# Designing a minibinder for a DUF7689 domain-containing protein

The target was a DUF7689 domain-containing protein from Pasteurellaceae, possibly a single domain of the full protein.

Target sequence: MNECKNIPTYSKPLDKGESILYKSFFPNLNLATTKETSIATQCYNCVAWTLGVTDDWLWPLYHPYLTDKDTTLADFDRFYQEAGFTRVSNINEAHIIAWGNTLPNGKLYMTHACIAYPQSKQWESKLGAYIRIAHDLDGLKGESYGQPVAYYKKSAGEAVQQNRLKLQRQQPTITHSDLIKLSKALSLLSKNVIHDFDTLYENWIQFWQDSADKNSLLSSNPISRKQSTTYKELIQFGQKNNILPLLILRLYVGDYWALLAYDELQSTESLKVFHGTECHVLEGQHGRARRTVKKYIDSLT

Starting binder sequence: MRFSEAVELVEKLKKEFAKNGVKVDDKLFKKYIKQLKKFKDGLSITLVFALGLIFINKMAENGASEEDIEKAYELMEKVLK

A model of the two together, with the target as the first chain:
Amino acid sequence: MNECKNIPTYSKPLDKGESILYKSFFPNLNLATTKETSIATQCYNCVAWTLGVTDDWLWPLYHPYLTDKDTTLADFDRFYQEAGFTRVSNINEAHIIAWGNTLPNGKLYMTHACIAYPQSKQWESKLGAYIRIAHDLDGLKGESYGQPVAYYKKSAGEAVQQNRLKLQRQQPTITHSDLIKLSKALSLLSKNVIHDFDTLYENWIQFWQDSADKNSLLSSNPISRKQSTTYKELIQFGQKNNILPLLILRLYVGDYWALLAYDELQSTESLKVFHGTECHVLEGQHGRARRTVKKYIDSLT
Amino acid sequence: MRFSEAVELVEKLKKEFAKNGVKVDDKLFKKYIKQLKKFKDGLSITLVFALGLIFINKMAENGASEEDIEKAYELMEKVLK
């Protein structure tokens, strides 16, 4: 099902049942003036929303990142430049504001991006997998996202959506001949491996849907989802059992979260796809997933 | 999903095979359902699909034609998406 179609836009007060939680994560947020502008959903993240995208997670994934504190300002500068934006020094020119925090050693890492409407003094953020809000700029300052650190202005050129559609049409097709190869690889796995993989994988996904603390769900950095015992258990199982064909099948059906485990367990670097020369940033996680599936299947004998 | 829901998907697939002239031994469909039953009501759609792909590979091992195998993959995607 494509639940990522028909994402609503509206303006309504924050849910009173969630207000205490939002204040704990964003202590400077003005709960009386902040409005919910769309529903909570896993379909897109903060960076995707700055580009008007509601059906993918966008993040500057140029290489294997170890932690959710390893995305740099240079990564965001490159990402937005490749997406059709230019870094500017004047916040009043900004269409996008990027946020960052610092580690105790002073290292800056990127956390968030929002849309800026400076003429109306409004800002809008998709809060990771959670709701979309219209807020004051200072309202999101604090430990969760840090503070504004970069401003981007839309460059002249092709509209993001038109460029994105063009790039999606250039993505490889996974044929039925390809699926025959994957089917053979799956047939070599024991039913116990298939069963145990599915249990461990679903435990990981359900943890992030049901049990994760809300602060972790507010992160738009997909690497943050490696920070659970359920993920570590999946990886430990995958180090002892060949689960790569099962991860590829999940990527094939659109579950790009499987990229985290695949990229960690796949030892052949040429079978991984990151942004850069092989996958444009506007292709998103869906594009990385599609290209990863094709590369993996092409490598099968 | 529930086991009963997974069985409904397999029965839909069986009907699509019949409509499209794809020949398959009923024993293979029974094995497919038997495998799903071992997972009870904790079935993900991806697990159903994985076992479905394995089912089609067993059709090929049992001598199904290349034309039937190609059609089986088409119908599998249509039914299980």

All structures and outcomes here were predicted by computer, and none was verified by experiment.

## Helix 3 and its neighbors

Step 1 was Asn57→His, in the binder's helix 3. The asparagine lay against target Ser183 and Lys184 and hydrogen-bonded to Ser187. The result was a large predicted gain, and this design became the reference, the best so far and the basis for further edits. Histidine kept those contacts and also rested on Ser187, while binder Ile54, Tyr73 and Lys81 picked up new ones. Its ring probably covered this polar patch more fully while still offering a hydrogen bond.

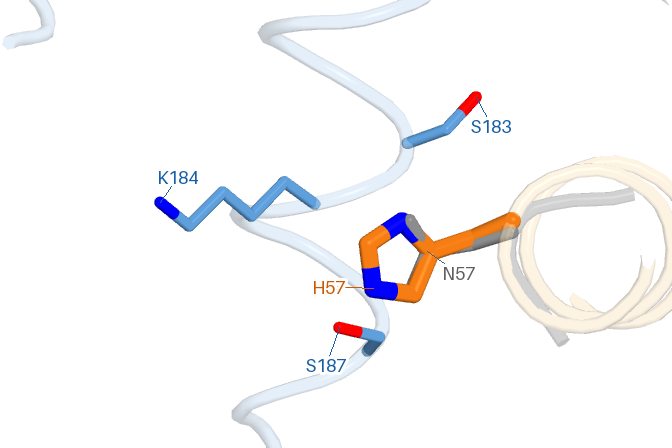
Asn57→His beside target Ser183, Lys184 and Ser187, with the old side chain in gray, the new one in orange and target residues in blue. These views use one predicted model apiece and draw its polar contacts as dashes; the text counts only contacts that most of the models share.

Step 2 made the edits Gln35→Asp/Thr46→Val. Gln35, in helix 2, only grazed target Lys191, and Thr46, in helix 3, sat against target Leu249 and Arg250. The calculation favored the pair, and both edits entered the reference. Asp35 formed a salt bridge with Lys191, and Val46 kept the threonine's partners. Charge pairing may have helped, as may replacing a hydroxyl with a methyl group beside a leucine, but this step could not separate the two.

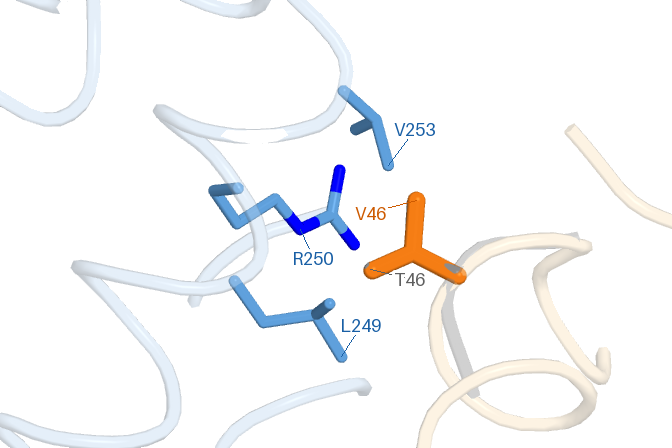
Thr46→Val with target Leu249, Arg250 and Val253.

## Where helices 3 and 4 meet the target

In step 3, the edits were Leu53→Val/Glu77→Ile. Leu53, in helix 3, nestled against target Ser183, Leu186 and Leu249, while Glu77, in helix 4, touched target Tyr252 and hydrogen-bonded to it. This design scored far below the reference and was discarded. Neither new side chain held a steady contact, and the binder shifted, loosening its hold on target Lys191, Asp198 and Glu202. Valine may have been too short for the hydrophobic patch, and isoleucine could not replace the hydrogen bond; either could have contributed.

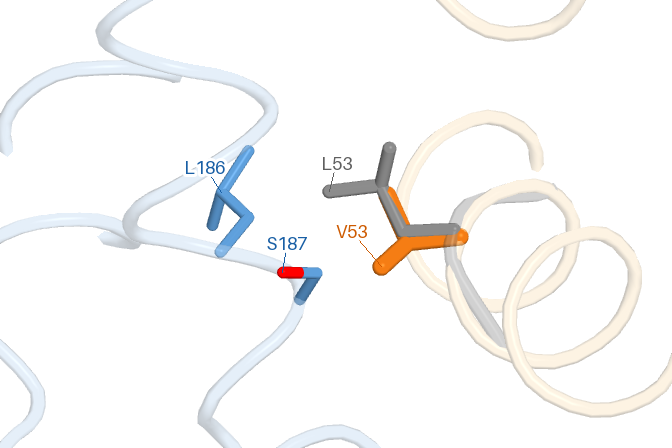
Leu53→Val near target Leu186 and Ser187, with the old binder superimposed on the new pose.

Step 4 changed one residue, Glu77→Leu, replacing the binder's hydrogen-bond partner for target Tyr252. A large predicted loss followed, and the glutamate stayed. Leucine touched both Leu179 and Tyr252 of the target, but the hydrogen bond was gone, as were those from binder Tyr73 to the target backbone and from the binder's Ser44 backbone to target Asp198. Hydrophobic contact apparently could not substitute for the carboxylate.

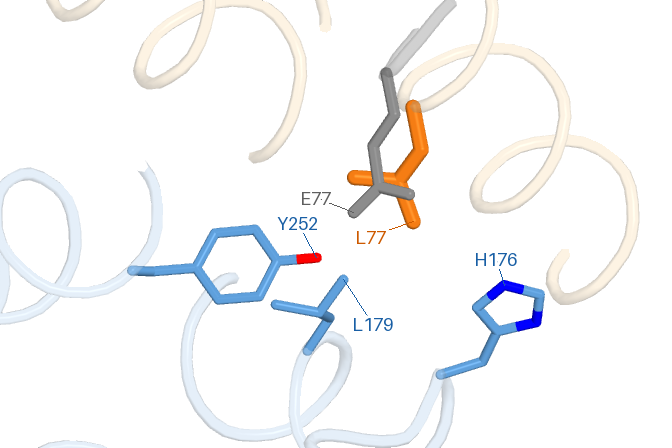
Glu77→Leu with target His176, Leu179 and Tyr252.

Step 5 combined Glu74→Arg/Glu77→Ala in helix 4. Glu74 had only brushed target His176, whereas Glu77 was bonded to target Tyr252. The pair was disfavored by the calculation and dropped. Arg74 leaned on His176, but Ala77 made no lasting contact. The loss was consistent with a need for Glu77, although the arginine's own effect remained unknown.

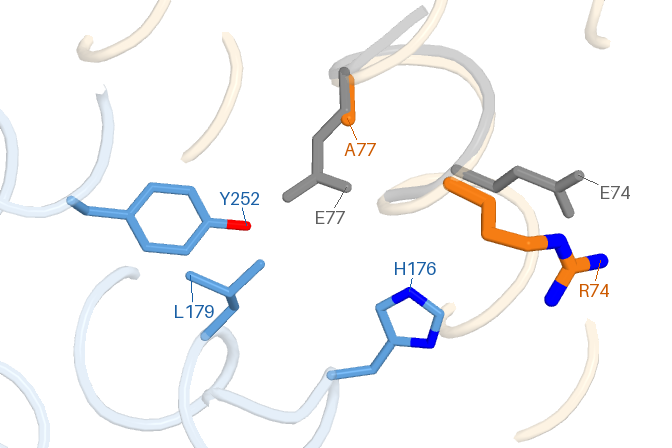
Glu74→Arg/Glu77→Ala with target His176, Leu179 and Tyr252.

Step 6 introduced Ala50→Val/Ile54→Val in helix 3. Ala50 lay just within reach of target Leu186, Leu246 and Leu249, and Ile54 rested on target Leu186 and Ser187. The design scored below the reference and was set aside. Val50 pressed against target Ile194, Leu246 and Leu249, and Val54 kept the isoleucine's partners, but binder Val46 lost touch with Leu249. Extra bulk at 50 may have displaced a neighbor, or the smaller residue at 54 may have fitted less snugly. Valine also suits a helix less well than alanine does.

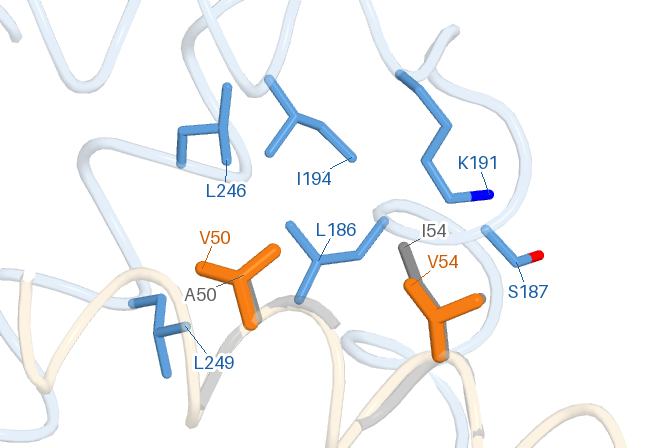
Ala50→Val/Ile54→Val among target Leu186, Ser187, Lys191, Ile194, Leu246 and Leu249.

## Around the loop before helix 3

Step 7, Lys40→Arg, altered a binder loop residue that had no stable contact with the target. The prediction was essentially unchanged, so lysine remained. Arginine did not engage the target either, and exchanging one positive side chain for another away from the interface presumably mattered little.

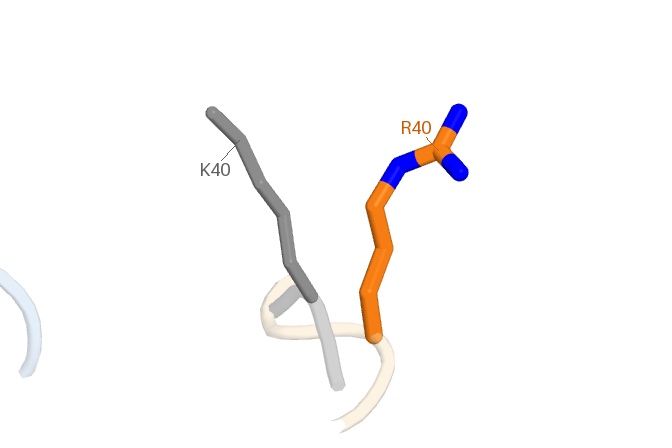
Lys40→Arg, with no target residue near enough to be drawn.

Step 8 was Ser44→Asn, in the same loop. The serine hydrogen-bonded to target Asp198 through both its side chain and its backbone, and it touched target Glu202. The edit scored level with the reference and was not adopted. Asparagine kept a side-chain bond to Asp198 but gave up the backbone bond and the Glu202 contact. A neutral hydrogen-bond donor seemed sufficient here, which also suggested that losing the backbone bond did not by itself explain the earlier losses.

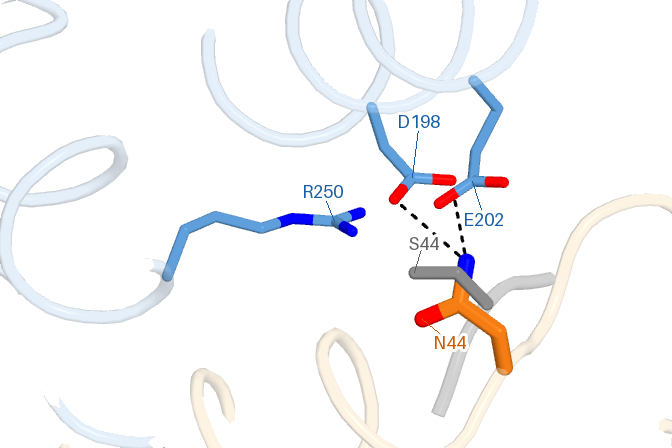
Ser44→Asn with target Asp198, Glu202 and Arg250.

## The surfaces facing target Asp198 and Tyr252

Step 9 paired Leu47→Met/Glu77→Arg. Leu47, early in helix 3, contacted target Ile194 and Asp198, and Glu77 held its bond to target Tyr252. The calculation strongly disfavored the combination, leaving the reference in place. Methionine reached farther, adding target Phe197 and Leu246, while arginine only skimmed Leu179 and Tyr252. Binder Glu70 also lost its hydrogen bond to target His176. Given step 4, removing Glu77 was a plausible cause, but the methionine could not be judged separately.

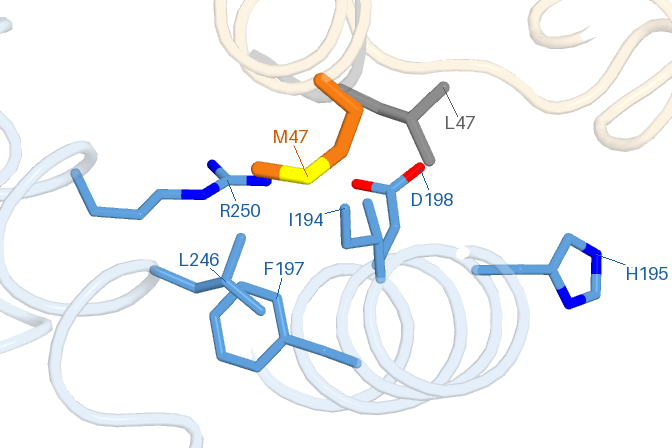
Leu47→Met with target Ile194, His195, Phe197, Asp198, Leu246 and Arg250.

Step 10 made the single edit Leu47→Ala, at the binder position lying against target Ile194 and Asp198. It brought a predicted gain and became the reference. Alanine touched only Asp198. Binder Phe39 traded its contact with target Lys191 for one with Ile194, and the bond from binder His57 to target Ser187, which came and went among models, was present. The smaller side chain may have let its neighbors settle better while placing less hydrophobic bulk beside a charged aspartate.

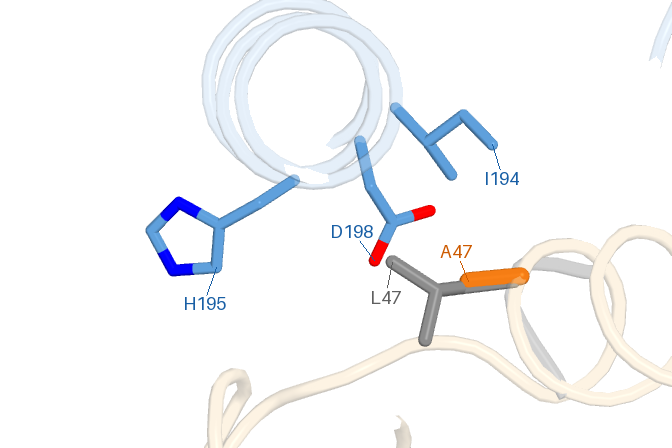
Leu47→Ala with target Ile194, His195 and Asp198.

## The edges of the interface

Step 11, Lys81→Asn, changed the binder's C-terminal residue, which lay across target Tyr252 and Val253. There was no appreciable predicted gain or loss, and the edit was not kept. Asparagine made only glancing contact with those residues, and a hydrogen bond that binder Glu77 made to target His176 in the reference disappeared. Neither interaction appeared essential.

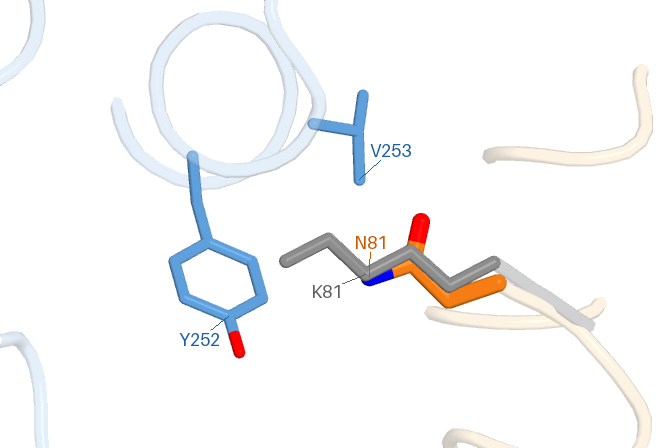
Lys81→Asn with target Tyr252 and Val253.

In step 12, Asp35→Ser replaced the helix 2 residue that formed a salt bridge with target Lys191. The design scored about the same as the reference, which kept its aspartate. Serine scarcely reached Lys191, but binder Lys38 now touched it and hydrogen-bonded to target Asn192. Either these contacts compensated or the salt bridge had contributed little, a further reason not to credit step 2 to Asp35 alone.

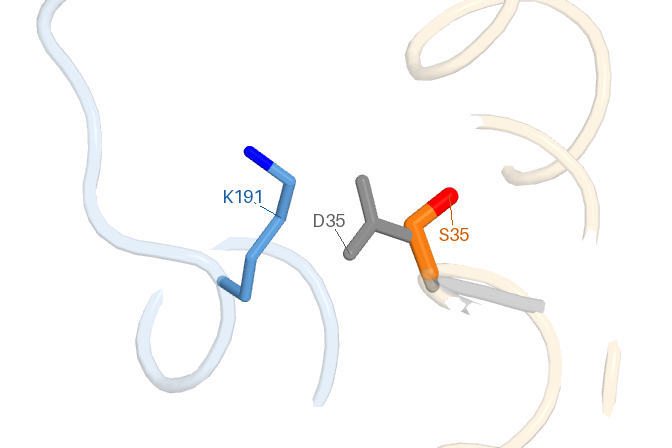
Asp35→Ser beside target Lys191.

Step 13 was Phe49→Tyr/Lys81→Glu. Phe49, in helix 3, fitted against target Leu249, Tyr252 and Val253, and Lys81 shared the latter two partners. The calculation showed no real preference, so the reference stood. Tyrosine preserved the ring's contacts, suggesting room for a hydroxyl. Glu81 left the patch and only faintly touched target Met1.

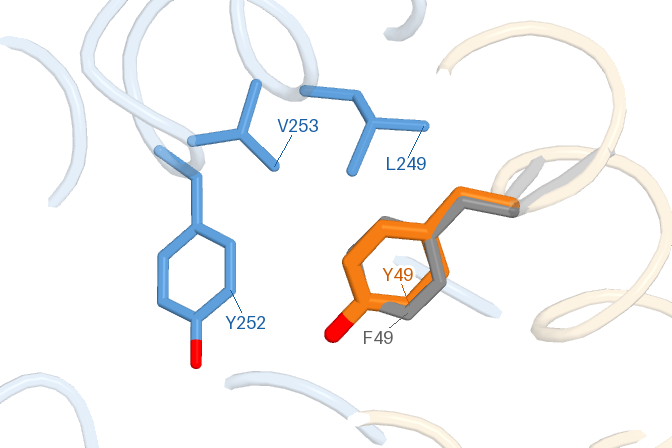
Phe49→Tyr with target Leu249, Tyr252 and Val253.

Step 14, Lys81→Ile, put a branched hydrophobic residue in place of the lysine resting on target Tyr252 and Val253. The prediction hardly moved, and lysine was retained. Isoleucine made just a light contact with Val253, perhaps because a mobile chain end could not hold it against the surface.

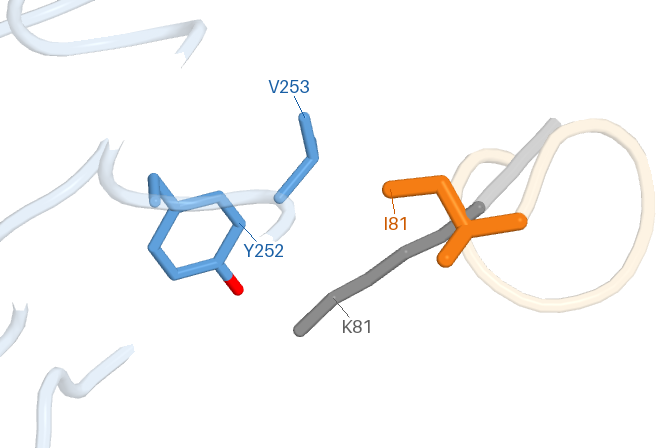
Lys81→Ile with target Tyr252 and Val253.

Step 15 joined Glu70→Asp/Lys81→Leu. Glu70, in helix 4, touched and hydrogen-bonded to target His176, while Lys81 contacted target Tyr252 and Val253. The pair scored on a par with the reference and was not carried forward. Asp70 kept the bond and added one through its backbone, although binder Glu77 lost its own bond to His176. Leu81 touched only Val253. Either acidic side chain seemed able to partner the histidine.

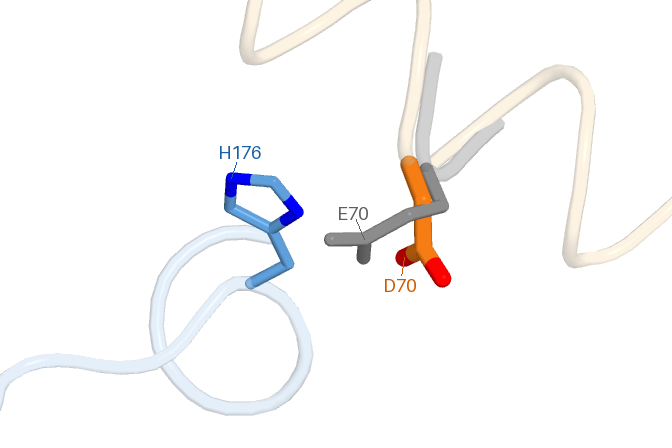
Glu70→Asp beside target His176.

## The loop beside target Asp198 and Glu202

Step 16 was Ser44→Asp. In the reference, this binder serine hydrogen-bonded to target Asp198 and Arg250 and lay against Glu202. The edit produced a predicted loss and was rejected. Aspartate formed a salt bridge with Arg250, but it lost the bonds to Asp198 and placed a negative charge near both Asp198 and Glu202. Since the similarly sized, neutral asparagine had been tolerated, charge repulsion and the missing donor were the likely reasons.

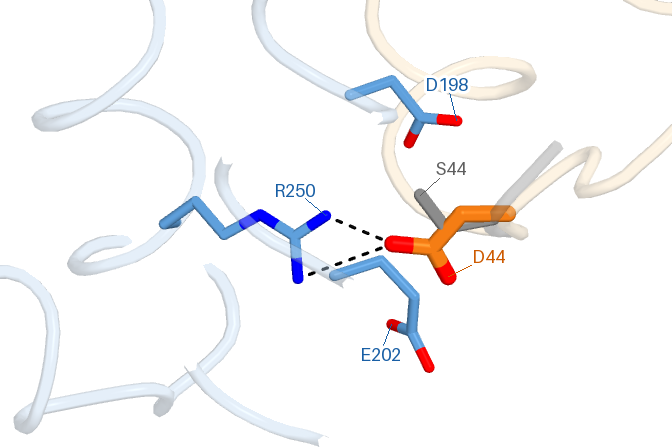
Ser44→Asp with target Asp198, Glu202 and Arg250.

## What the target wants from a binder

The best design came from step 10 and carried Gln35→Asp/Thr46→Val/Leu47→Ala/Asn57→His. It scored far above the starting binder, and its interface was predicted with confidence.

Final binder sequence: MRFSEAVELVEKLKKEFAKNGVKVDDKLFKKYIKDLKKFKDGLSIVAVFALGLIFIHKMAENGASEEDIEKAYELMEKVLK

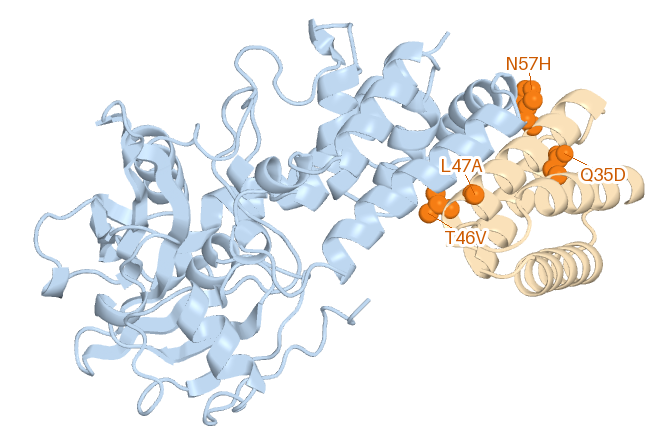
The whole final complex, with the target in pale blue, the binder in pale orange and the side chains that differ from the start as orange spheres.

The predictions favored a hydrophobic face on helix 3, bordered by well-placed polar groups. Binder Val46, Phe49, Leu53 and Ile54 together covered target Leu186, Leu249, Tyr252 and Val253. Tyrosine appeared acceptable at 49, but the paired edits that shortened 53, or enlarged 50 while shortening 54, were disfavored. At 47, alanine was preferred to leucine despite touching less of the target.

Among the polar positions, the calculation favored histidine at 57, facing target Ser183, Lys184 and Ser187, and glutamate at 77, bonded to target Tyr252. Every design lacking Glu77 scored lower, though only the leucine replacement was tested alone. Position 44 suited a small, neutral donor for target Asp198, and position 70 accepted either acidic residue beside target His176. Binder Tyr73 made extensive contact with the target from His176 to Ser183 but was never varied. Binder positions 35, 40 and 81 tolerated the replacements tried late in or midway through the work.

The predictions argued against removing the carboxylate at 77, placing a negative charge at 44, and assuming that a larger side chain or a new salt bridge would by itself improve the design.